Editing a nanobody against a putative pterin-4-alpha-carbinolamine dehydratase

The target is a putative pterin-4-alpha-carbinolamine dehydratase from Pseudomonadota: MTTTTPSSMLPKKDWSRESRRALSPTEVVAQLGLLPGWRLAGDGADVAIEKSFTFANYHETMAFVNAVAFIAHVQDHHPDLSVHYGRCTVRLNTHDVGGISATDVECATRIDALLLLQAA

The starting binder is a 113-residue nanobody: QVQLQESGGGLVQPGGSLRLSCAASGTIISLSAMGWYRQAPGKERELVASIYFSGRTKYAESVEGRFTISRDNVKNTLYLQMNSLKPEDTAMYYCRDAITQSWGQGTQVTVSS

Co-folded model of the target and the binder:
């Protein structure tokens, strides 16, 4: 009998060794240029990046949601999700800094990779 | 701690076959997008095969029809079946997990006439 998970801890990012800050508007624009389909949403302290992902049915939508949850766990950084039959909208910000941080960009990159891996 | 351990590489003649394995721990490959990449000397690392959480697969044009990516979710292991090998397939082969962004150490495949 082989088990895939019971004795292993899932990895989790240790933020205690990293400084997080809100990216400047110029930095955000530059990062969004590298993130196809992600856009600004909200304003002020609620500013975020968000992207909608579409699927053929609810089962595929929820499989995507579960994969995003794993990324959120690994990064110890959790997006807001709006989940519908064939669509999931992912919204990321870093409320500790009142804006968008490099963590949000990293999470967005990993979420995009769930649907299309890129060259290294 | 995420570990990806590639194995199954070696020396093979043109037209031969090899099966690469990537044993994973600290991640759940069935939830992720998993890829096999290769890097030949003096070249950039390139994606050759990918499998997504839905089971959908994609291949580089250069290997399509010859390579097959698969996974065993019970063993948490990714595979690459490589058939009809050519000298151009000679490279270090790596697996990667999209969720953790982890790489393995690689396994060498050498196709020599």
């Amino acid at each position: 009998m082989t088990t895939t998970t019971p004795s292993s801890m899932l990895p989790k990012k240790d933020w205690s060794r990293e400084s997080r800050r809100a990216l400047s508007p110029t930095e955000v624009v530059a990062q969004l240029g590298l993130l196809p389909g992600w856009r600004l949403a909200g304003d002020g302290a609620d500013v975020a990046i968000e992207k909608s992902f579409t699927f053929a049915n609810y089962h595929e939508t929820m499989a995507f949601v579960n994969a995003v949850a794993f990324i959120a766990h690994v990064q110890d950084h959790h997006p807001d999700l709006s989940v519908h039959y064939g669509r999931c909208t992912v919204r990321l910000n870093t409320h500790d800094v009142g804006g968008i941080s490099a963590t949000d960009v990293e999470c967005a990159t990993r979420i995009d990779a769930l649907l299309l891996l890129q060259a290294a | 701690q995420v570990q990806l351990q590639e194995s199954g590489g070696g020396l093979v003649q043109p037209g031969g076959s090899l099966r690469l394995s990537c044993a994973a721990s600290g991640t759940i490959i069935s939830l992720s997008a998993m890829g096999w990449y290769r890097q030949a000397p003096g070249k950039e690392r390139e994606l050759v095969a990918s499998i997504y959480f839905s089971g959908r697969t994609k291949y580089a044009e250069s290997v399509e029809g010859r390579f097959t990516i698969s996974r065993d979710n019970v063993k948490n292991t990714l595979y690459l079946q490589m058939n009809s090998l050519k000298p151009e397939d000679t490279a270090m082969y790596y697996c990667r997990d999209a969720i953790t962004q982890s790489w393995g150490q690689g396994t060498q495949v050498t196709v020599s006439s």

The site is largely hydrophobic, made of target helices carrying F64, F70, I71, L114 and L115, plus the tail from L116 to A120. The binder's I28, L31 and I99 gather around target F70, while its A33, Y52 and F53 meet the run of leucines from target L114 to L117. Numbering is sequential along each chain and follows no antibody scheme. All the structures and effects described here are computed, and none is measured.

1. Problem: What is the predicted impact of G26L+S54L on binding strength? Solution: Predicted binding strength increases. In CDR1, binder G26 only brushes the target, whereas L26 rests against target P11. In CDR2, binder S54 has no lasting partner, whereas L54 reaches target E60. Binder Y52 also gains packing against target L117. The added nonpolar surface may help, though neither edit can be credited alone. This candidate becomes the current lead.

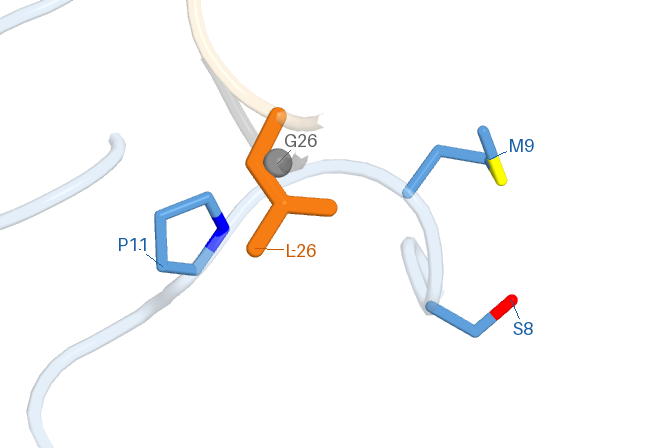
G26L is shown near target S8, M9 and P11, with the old side chain gray, the new one orange and target residues blue. Each close-up shows one of several predicted models, with close polar atoms joined by dashes; the discussion ignores those that don't recur across predictions.

2. Problem: Good or bad for predicted binding: A33V? Solution: Very bad, the prediction says. Binder A33, in CDR1, sits against target L114 and L117, and with valine there the nanobody cannot be placed reliably. Valine suits leucines chemically, so the likely trouble is a lack of room for its branched side chain.

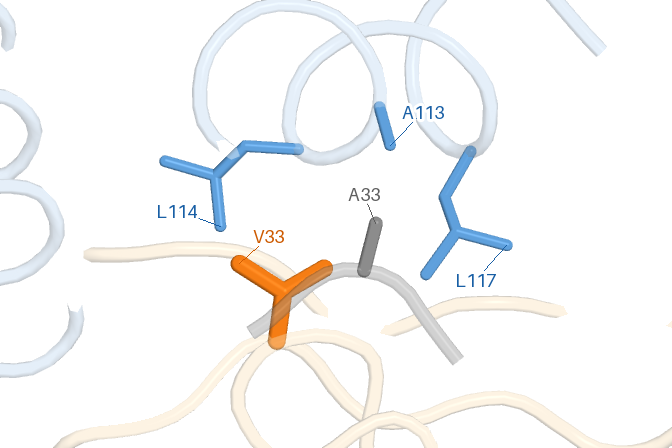
A33V is shown with target A113, L114 and L117.

3. Problem: Does A33F+M34D weaken or strengthen the modelled association? Solution: It greatly weakens the modelled association. In the current lead, binder A33 meets target L114 and L117, and its CDR1 neighbor M34 grazes the latter. The candidate has no dependable binding mode. A bulky ring could crowd the leucines, and aspartate puts a charge at a position that usually faces the nanobody's core.

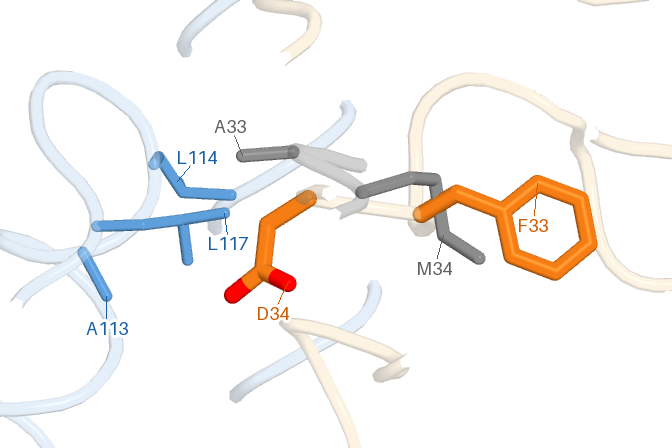
A33F+M34D is laid onto the earlier design's pose beside target A113, L114 and L117.

4. Problem: How does I28V+F53L affect computed binding strength? Solution: Computed strength decreases. Binder position 28 in CDR1 keeps its contact with target F70. In CDR2, binder F53 covers target A63, F64, L114 and L115, while leucine meets only F64 and A67. Binder L26 and Y52 also lose packing, although its A98 gains target L114. Losing the broad ring is a plausible cause, but the pair does not isolate it.

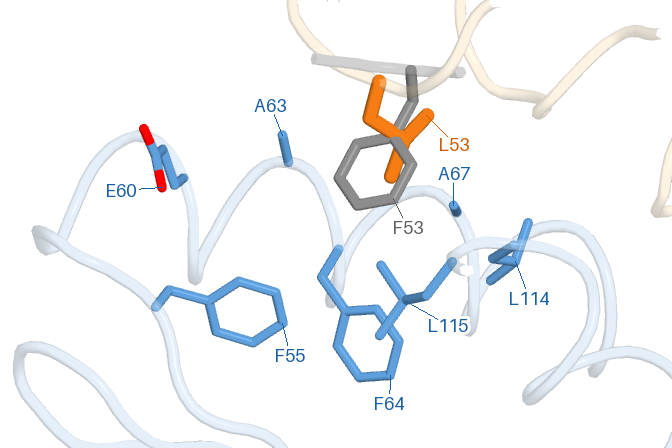
F53L is shown among target A63, F64, A67, L114 and L115.

5. Problem: Is Y52L expected to be good or bad for binding? Solution: It is expected to be very bad. Binder Y52, in CDR2, lies along target L114 through L117 and hydrogen-bonds to the L117 backbone. With leucine, no convincing complex emerges. Leucine has neither a flat ring nor a hydroxyl, which suggests that hydrophobicity alone is insufficient here.

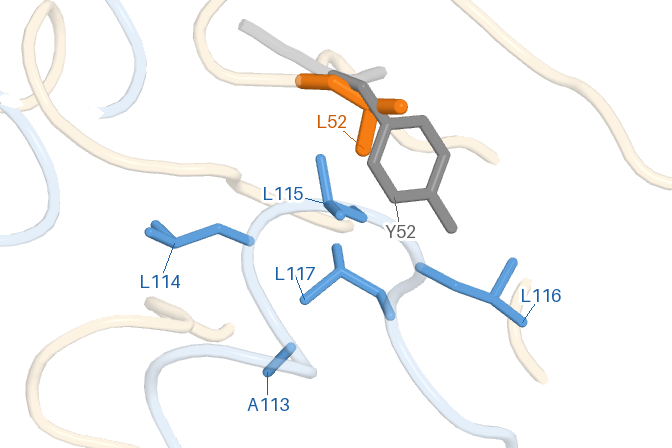
Y52L is shown beside target A113 through L117.

6. Problem: Does I99V weaken or strengthen the predicted association? Solution: It strengthens the predicted association. Both residues at this CDR3 position touch target F70 and I71 and make a backbone hydrogen bond to target R110. Valine trades target L114 for V74, while binder I28 gains target L10 and binder L31 gains target N66. The shorter side chain may let the neighboring loop settle closer. I99V joins the current lead.

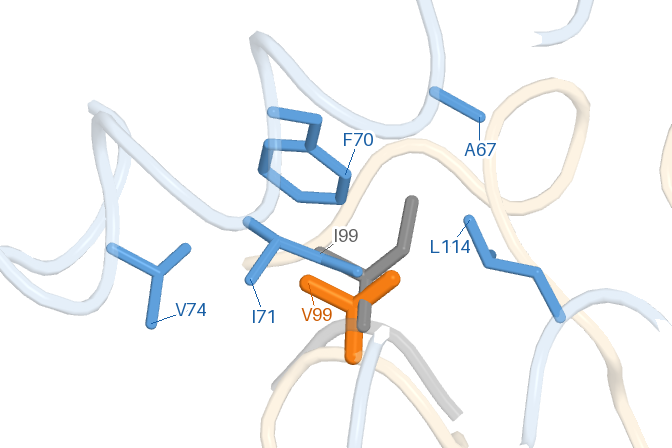
I99V is shown with target F70, I71, V74 and L114.

7. Problem: What does S32V+Y52I do to modelled binding strength? Solution: Modelled strength falls sharply. Binder S32 in CDR1 only skims target L114, but binder Y52 spans the leucine run and bonds to its backbone. The candidate finds no reliable placement. Removing tyrosine could explain this, as with Y52L, though S32V may contribute.

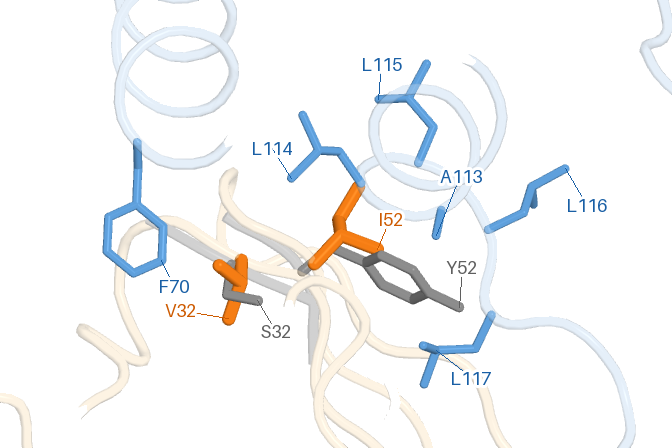
S32V+Y52I is shown with target F70 and A113 through L117.

8. Problem: Good or bad for computed binding: L54F? Solution: Very bad, by the computation. Binder L54 touches target E60, and phenylalanine extends that to H59 and A63. Elsewhere, however, binder T27 loses target F70 and binder Y52 loses its packing against target L117. The ring may win its local contacts by nudging the rest of the interface out of position.

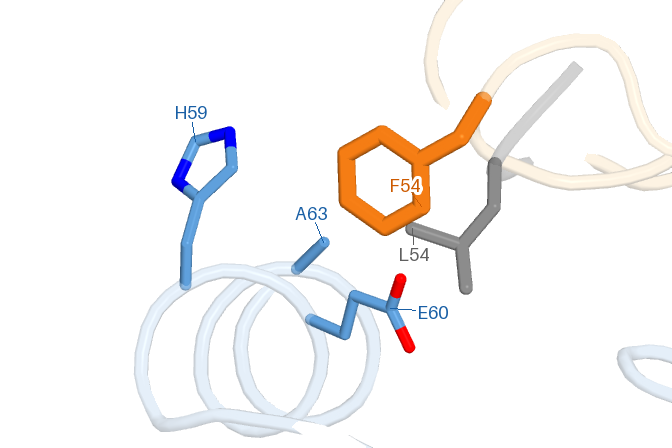
L54F is shown beside target H59, E60 and A63.

9. Problem: Is S50L+K58W predicted to weaken or strengthen the association? Solution: It is predicted to weaken it greatly. In CDR2, binder S50 lightly touches target L117, and binder K58 leans on target L116. With both enlarged, the binding geometry becomes uncertain. Either edit could crowd the path of the target's tail.

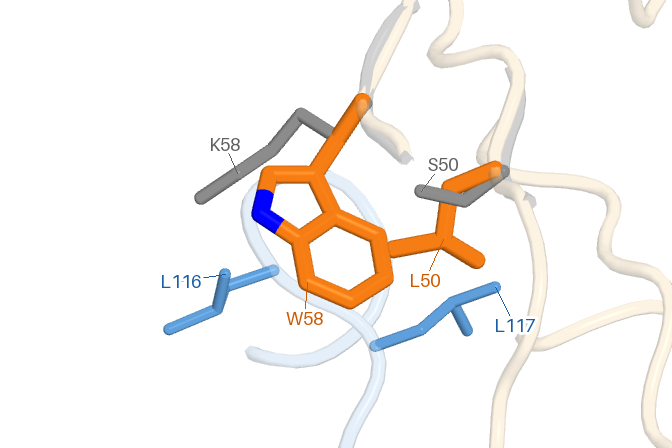
S50L+K58W is laid onto the earlier design's pose beside target L116 and L117.

10. Problem: What is the expected impact of L54S+Q101L on binding strength? Solution: Expected strength decreases. Returning binder position 54 to serine gives up target E60, while leucine at 101 in CDR3 touches target R110 as glutamine does. Binder Y52 and T100 lose packing against target L117 and V74, respectively, though binder A98 gains target L114. The result fits a useful role for binder L54, but a polar residue may also be preferable beside the arginine.

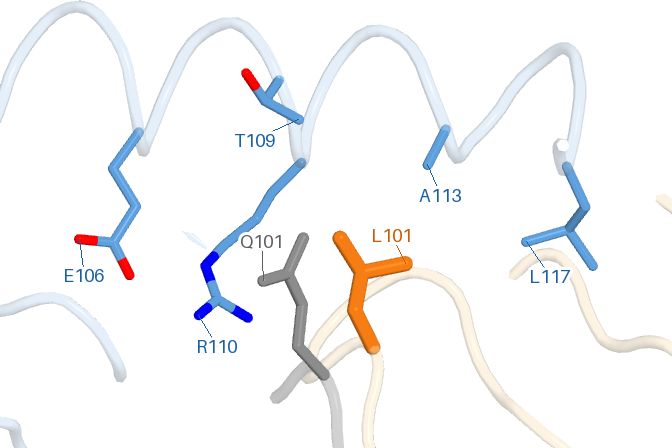
Q101L is shown near target E106, T109, R110 and A113.

11. Problem: Good or bad for modelled binding: F53V? Solution: Very bad in the model. Binder F53 fills a patch formed by target A63, F64, L114 and L115, whereas valine hardly reaches A63 and A67. Binder T27, I28 and L31 lose contacts too. Together with the candidate carrying F53L, this suggests that the patch needs the reach of a large ring.

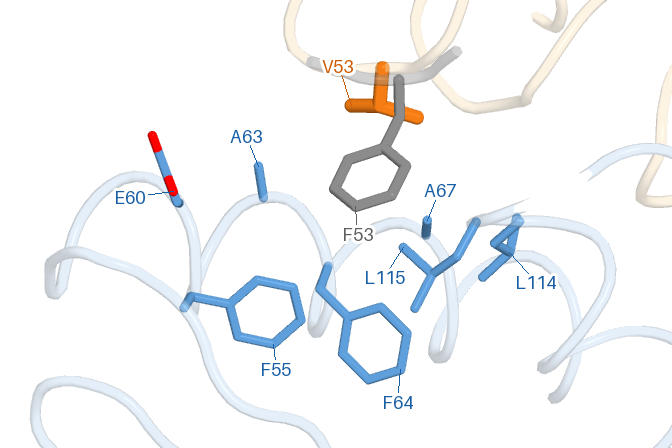
F53V is shown among target A63, F64, A67, L114 and L115.

12. Problem: Does A33Y+S50V weaken or strengthen the computed association? Solution: The computed association is much weaker. Binder A33 nestles against target L114 and L117, with binder S50 just grazing the latter. After the edits, no trustworthy arrangement appears. Both add bulk around the same target leucine, so crowding is a reasonable guess.

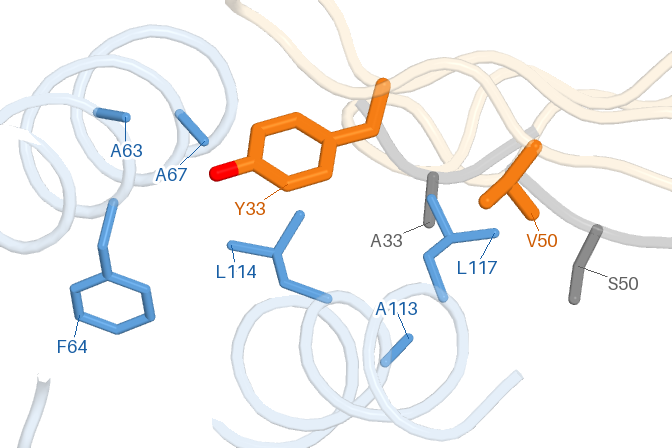
A33Y+S50V is shown with target F64, A113, L114 and L117.

13. Problem: How does G35M+L54R change predicted binding strength? Solution: Predicted strength drops steeply. Binder G35, at the end of CDR1, makes faint contact with target L117, and binder L54 lies against target E60. Arginine could in principle pair with that glutamate, but there is no reliable complex to show it. Methionine may take space the tail needs, though the two effects cannot be separated.

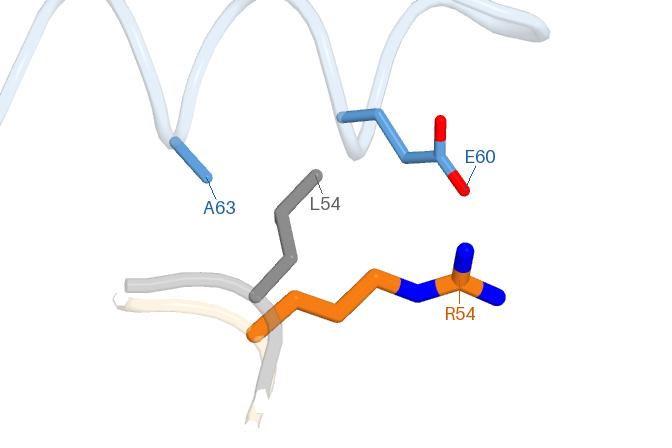
L54R is laid onto the earlier design's pose beside target E60 and A63.

14. Problem: Good or bad for predicted binding: L26N+R56Q? Solution: Good, according to the prediction. Binder L26 rests on target P11, whereas asparagine only brushes target M9, L10 and P11. In CDR2, binder R56 hydrogen-bonds to the target L115 backbone, whereas glutamine has no steady partner. These local losses do not explain the gain. Elsewhere, binder V2, S50 and F53 pick up target P11, L117 and F55, respectively, while binder T27, A98 and V99 shed contacts, so the nanobody may sit a little differently. Both edits enter the current lead.

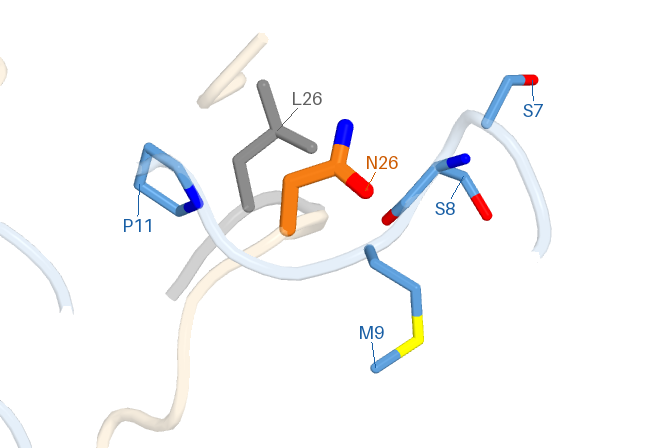
L26N is shown near target S7, S8, M9 and P11.

15. Problem: Does A33T weaken or strengthen the modelled association? Solution: It weakens the modelled association severely. Threonine keeps alanine's contacts with target L114 and L117 and adds a hydrogen bond to the L114 backbone. Binder N26 and A98 gain contacts too. However, binder S50 and Y52 lose packing against target L117, and binder L31 loses target N66. As with valine, extra bulk probably disturbs the fit of the tail.

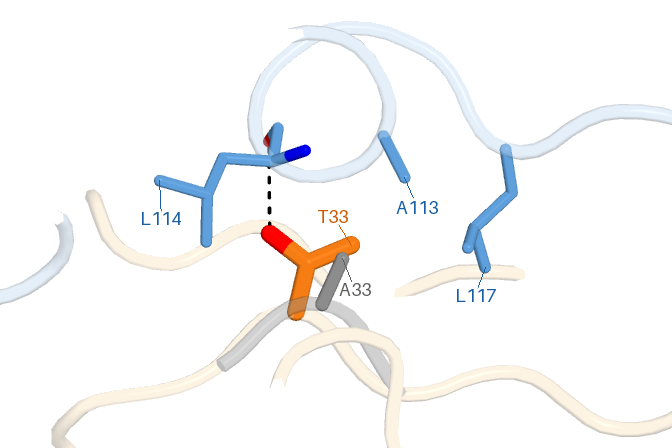
A33T is shown with target A113, L114 and L117.

16. Problem: What is the impact of L31Q+L54R on computed binding strength? Solution: Computed strength decreases greatly. Binder L31 in CDR1 lies against target N66, A67 and F70, and binder L54 meets target E60. Replacing both leucines with polar side chains leaves the binding mode unresolved. Lost hydrophobic packing is a plausible reason, but neither edit is tested alone.

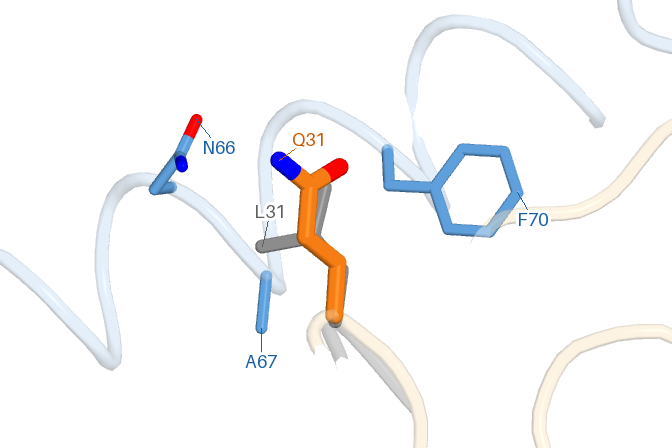
L31Q is laid onto the earlier design's pose beside target N66, A67 and F70.

17. Problem: Is S32T+A33K expected to be good or bad for binding? Solution: It is expected to be very bad. Binder S32 sits at the edge of target L114, and binder A33 tucks against target L114 and L117. The candidate cannot be positioned with confidence. A long, charged lysine seems poorly suited to that tight, nonpolar spot, although S32T may share the blame.

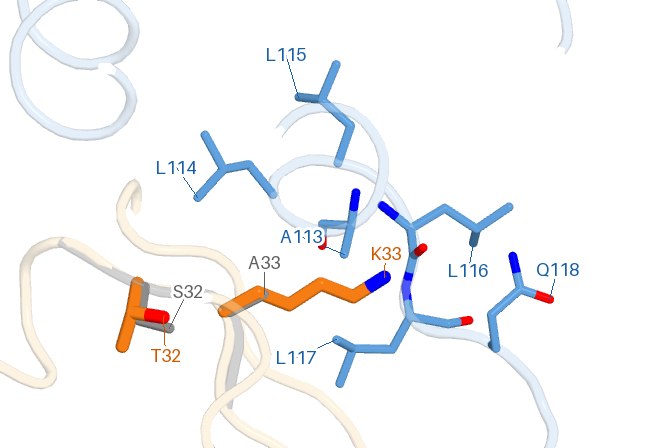
S32T+A33K is shown beside target A113 through Q118.

The best design overall is candidate 14: QVQLQESGGGLVQPGGSLRLSCAASNTIISLSAMGWYRQAPGKERELVASIYFLGQTKYAESVEGRFTISRDNVKNTLYLQMNSLKPEDTAMYYCRDAVTQSWGQGTQVTVSS

It carries G26N+S54L+R56Q+I99V relative to the start. Its predicted binding is far better, and its interface is modelled with confidence.

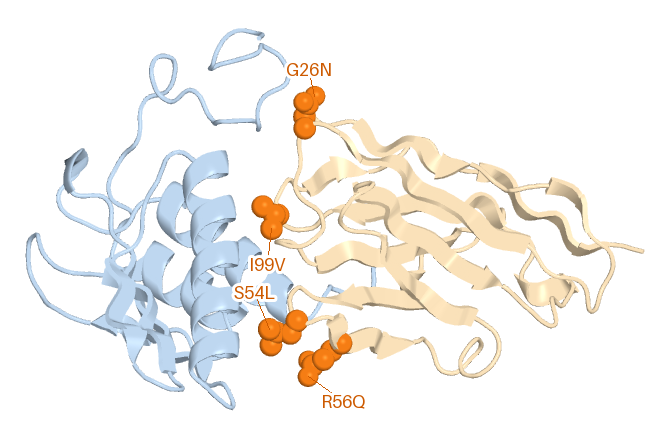
The whole final complex is shown with the target pale blue, the binder pale orange and side chains that differ from the start as orange spheres.

So what does this target want? The predictions favor a close fit around its leucines, L114 through L117. On the binder, that means a small alanine at 33, a tyrosine at 52 to lie along the run and bond to its backbone, and a phenylalanine at 53 to bridge from it to target F55, A63 and F64. Binder S50 and K58 flank the tail, while framework residues Y37 and L47 hydrogen-bond to the backbone of target Q118 and A119.

Around target F70, the predictions favor modest aliphatic side chains: binder I28, L31 and V99, with valine preferred to isoleucine at 99. Polar binder Q101 hydrogen-bonds to target E106 and R110. Leucine at binder 54 appears in the best designs, and binder N26 and Q56 are favored as a pair, though their separate contributions are unknown.

The predictions argue against enlarging binder A33, replacing the rings at 52 or 53 with aliphatic side chains, and putting phenylalanine at 54. Extra bulk at binder 32, 35, 50 or 58, aspartate at 34, glutamine at 31 and arginine at 54 also look risky, though they appear only in paired edits. Above all, avoid gaining a local contact at the cost of the packing around target L117.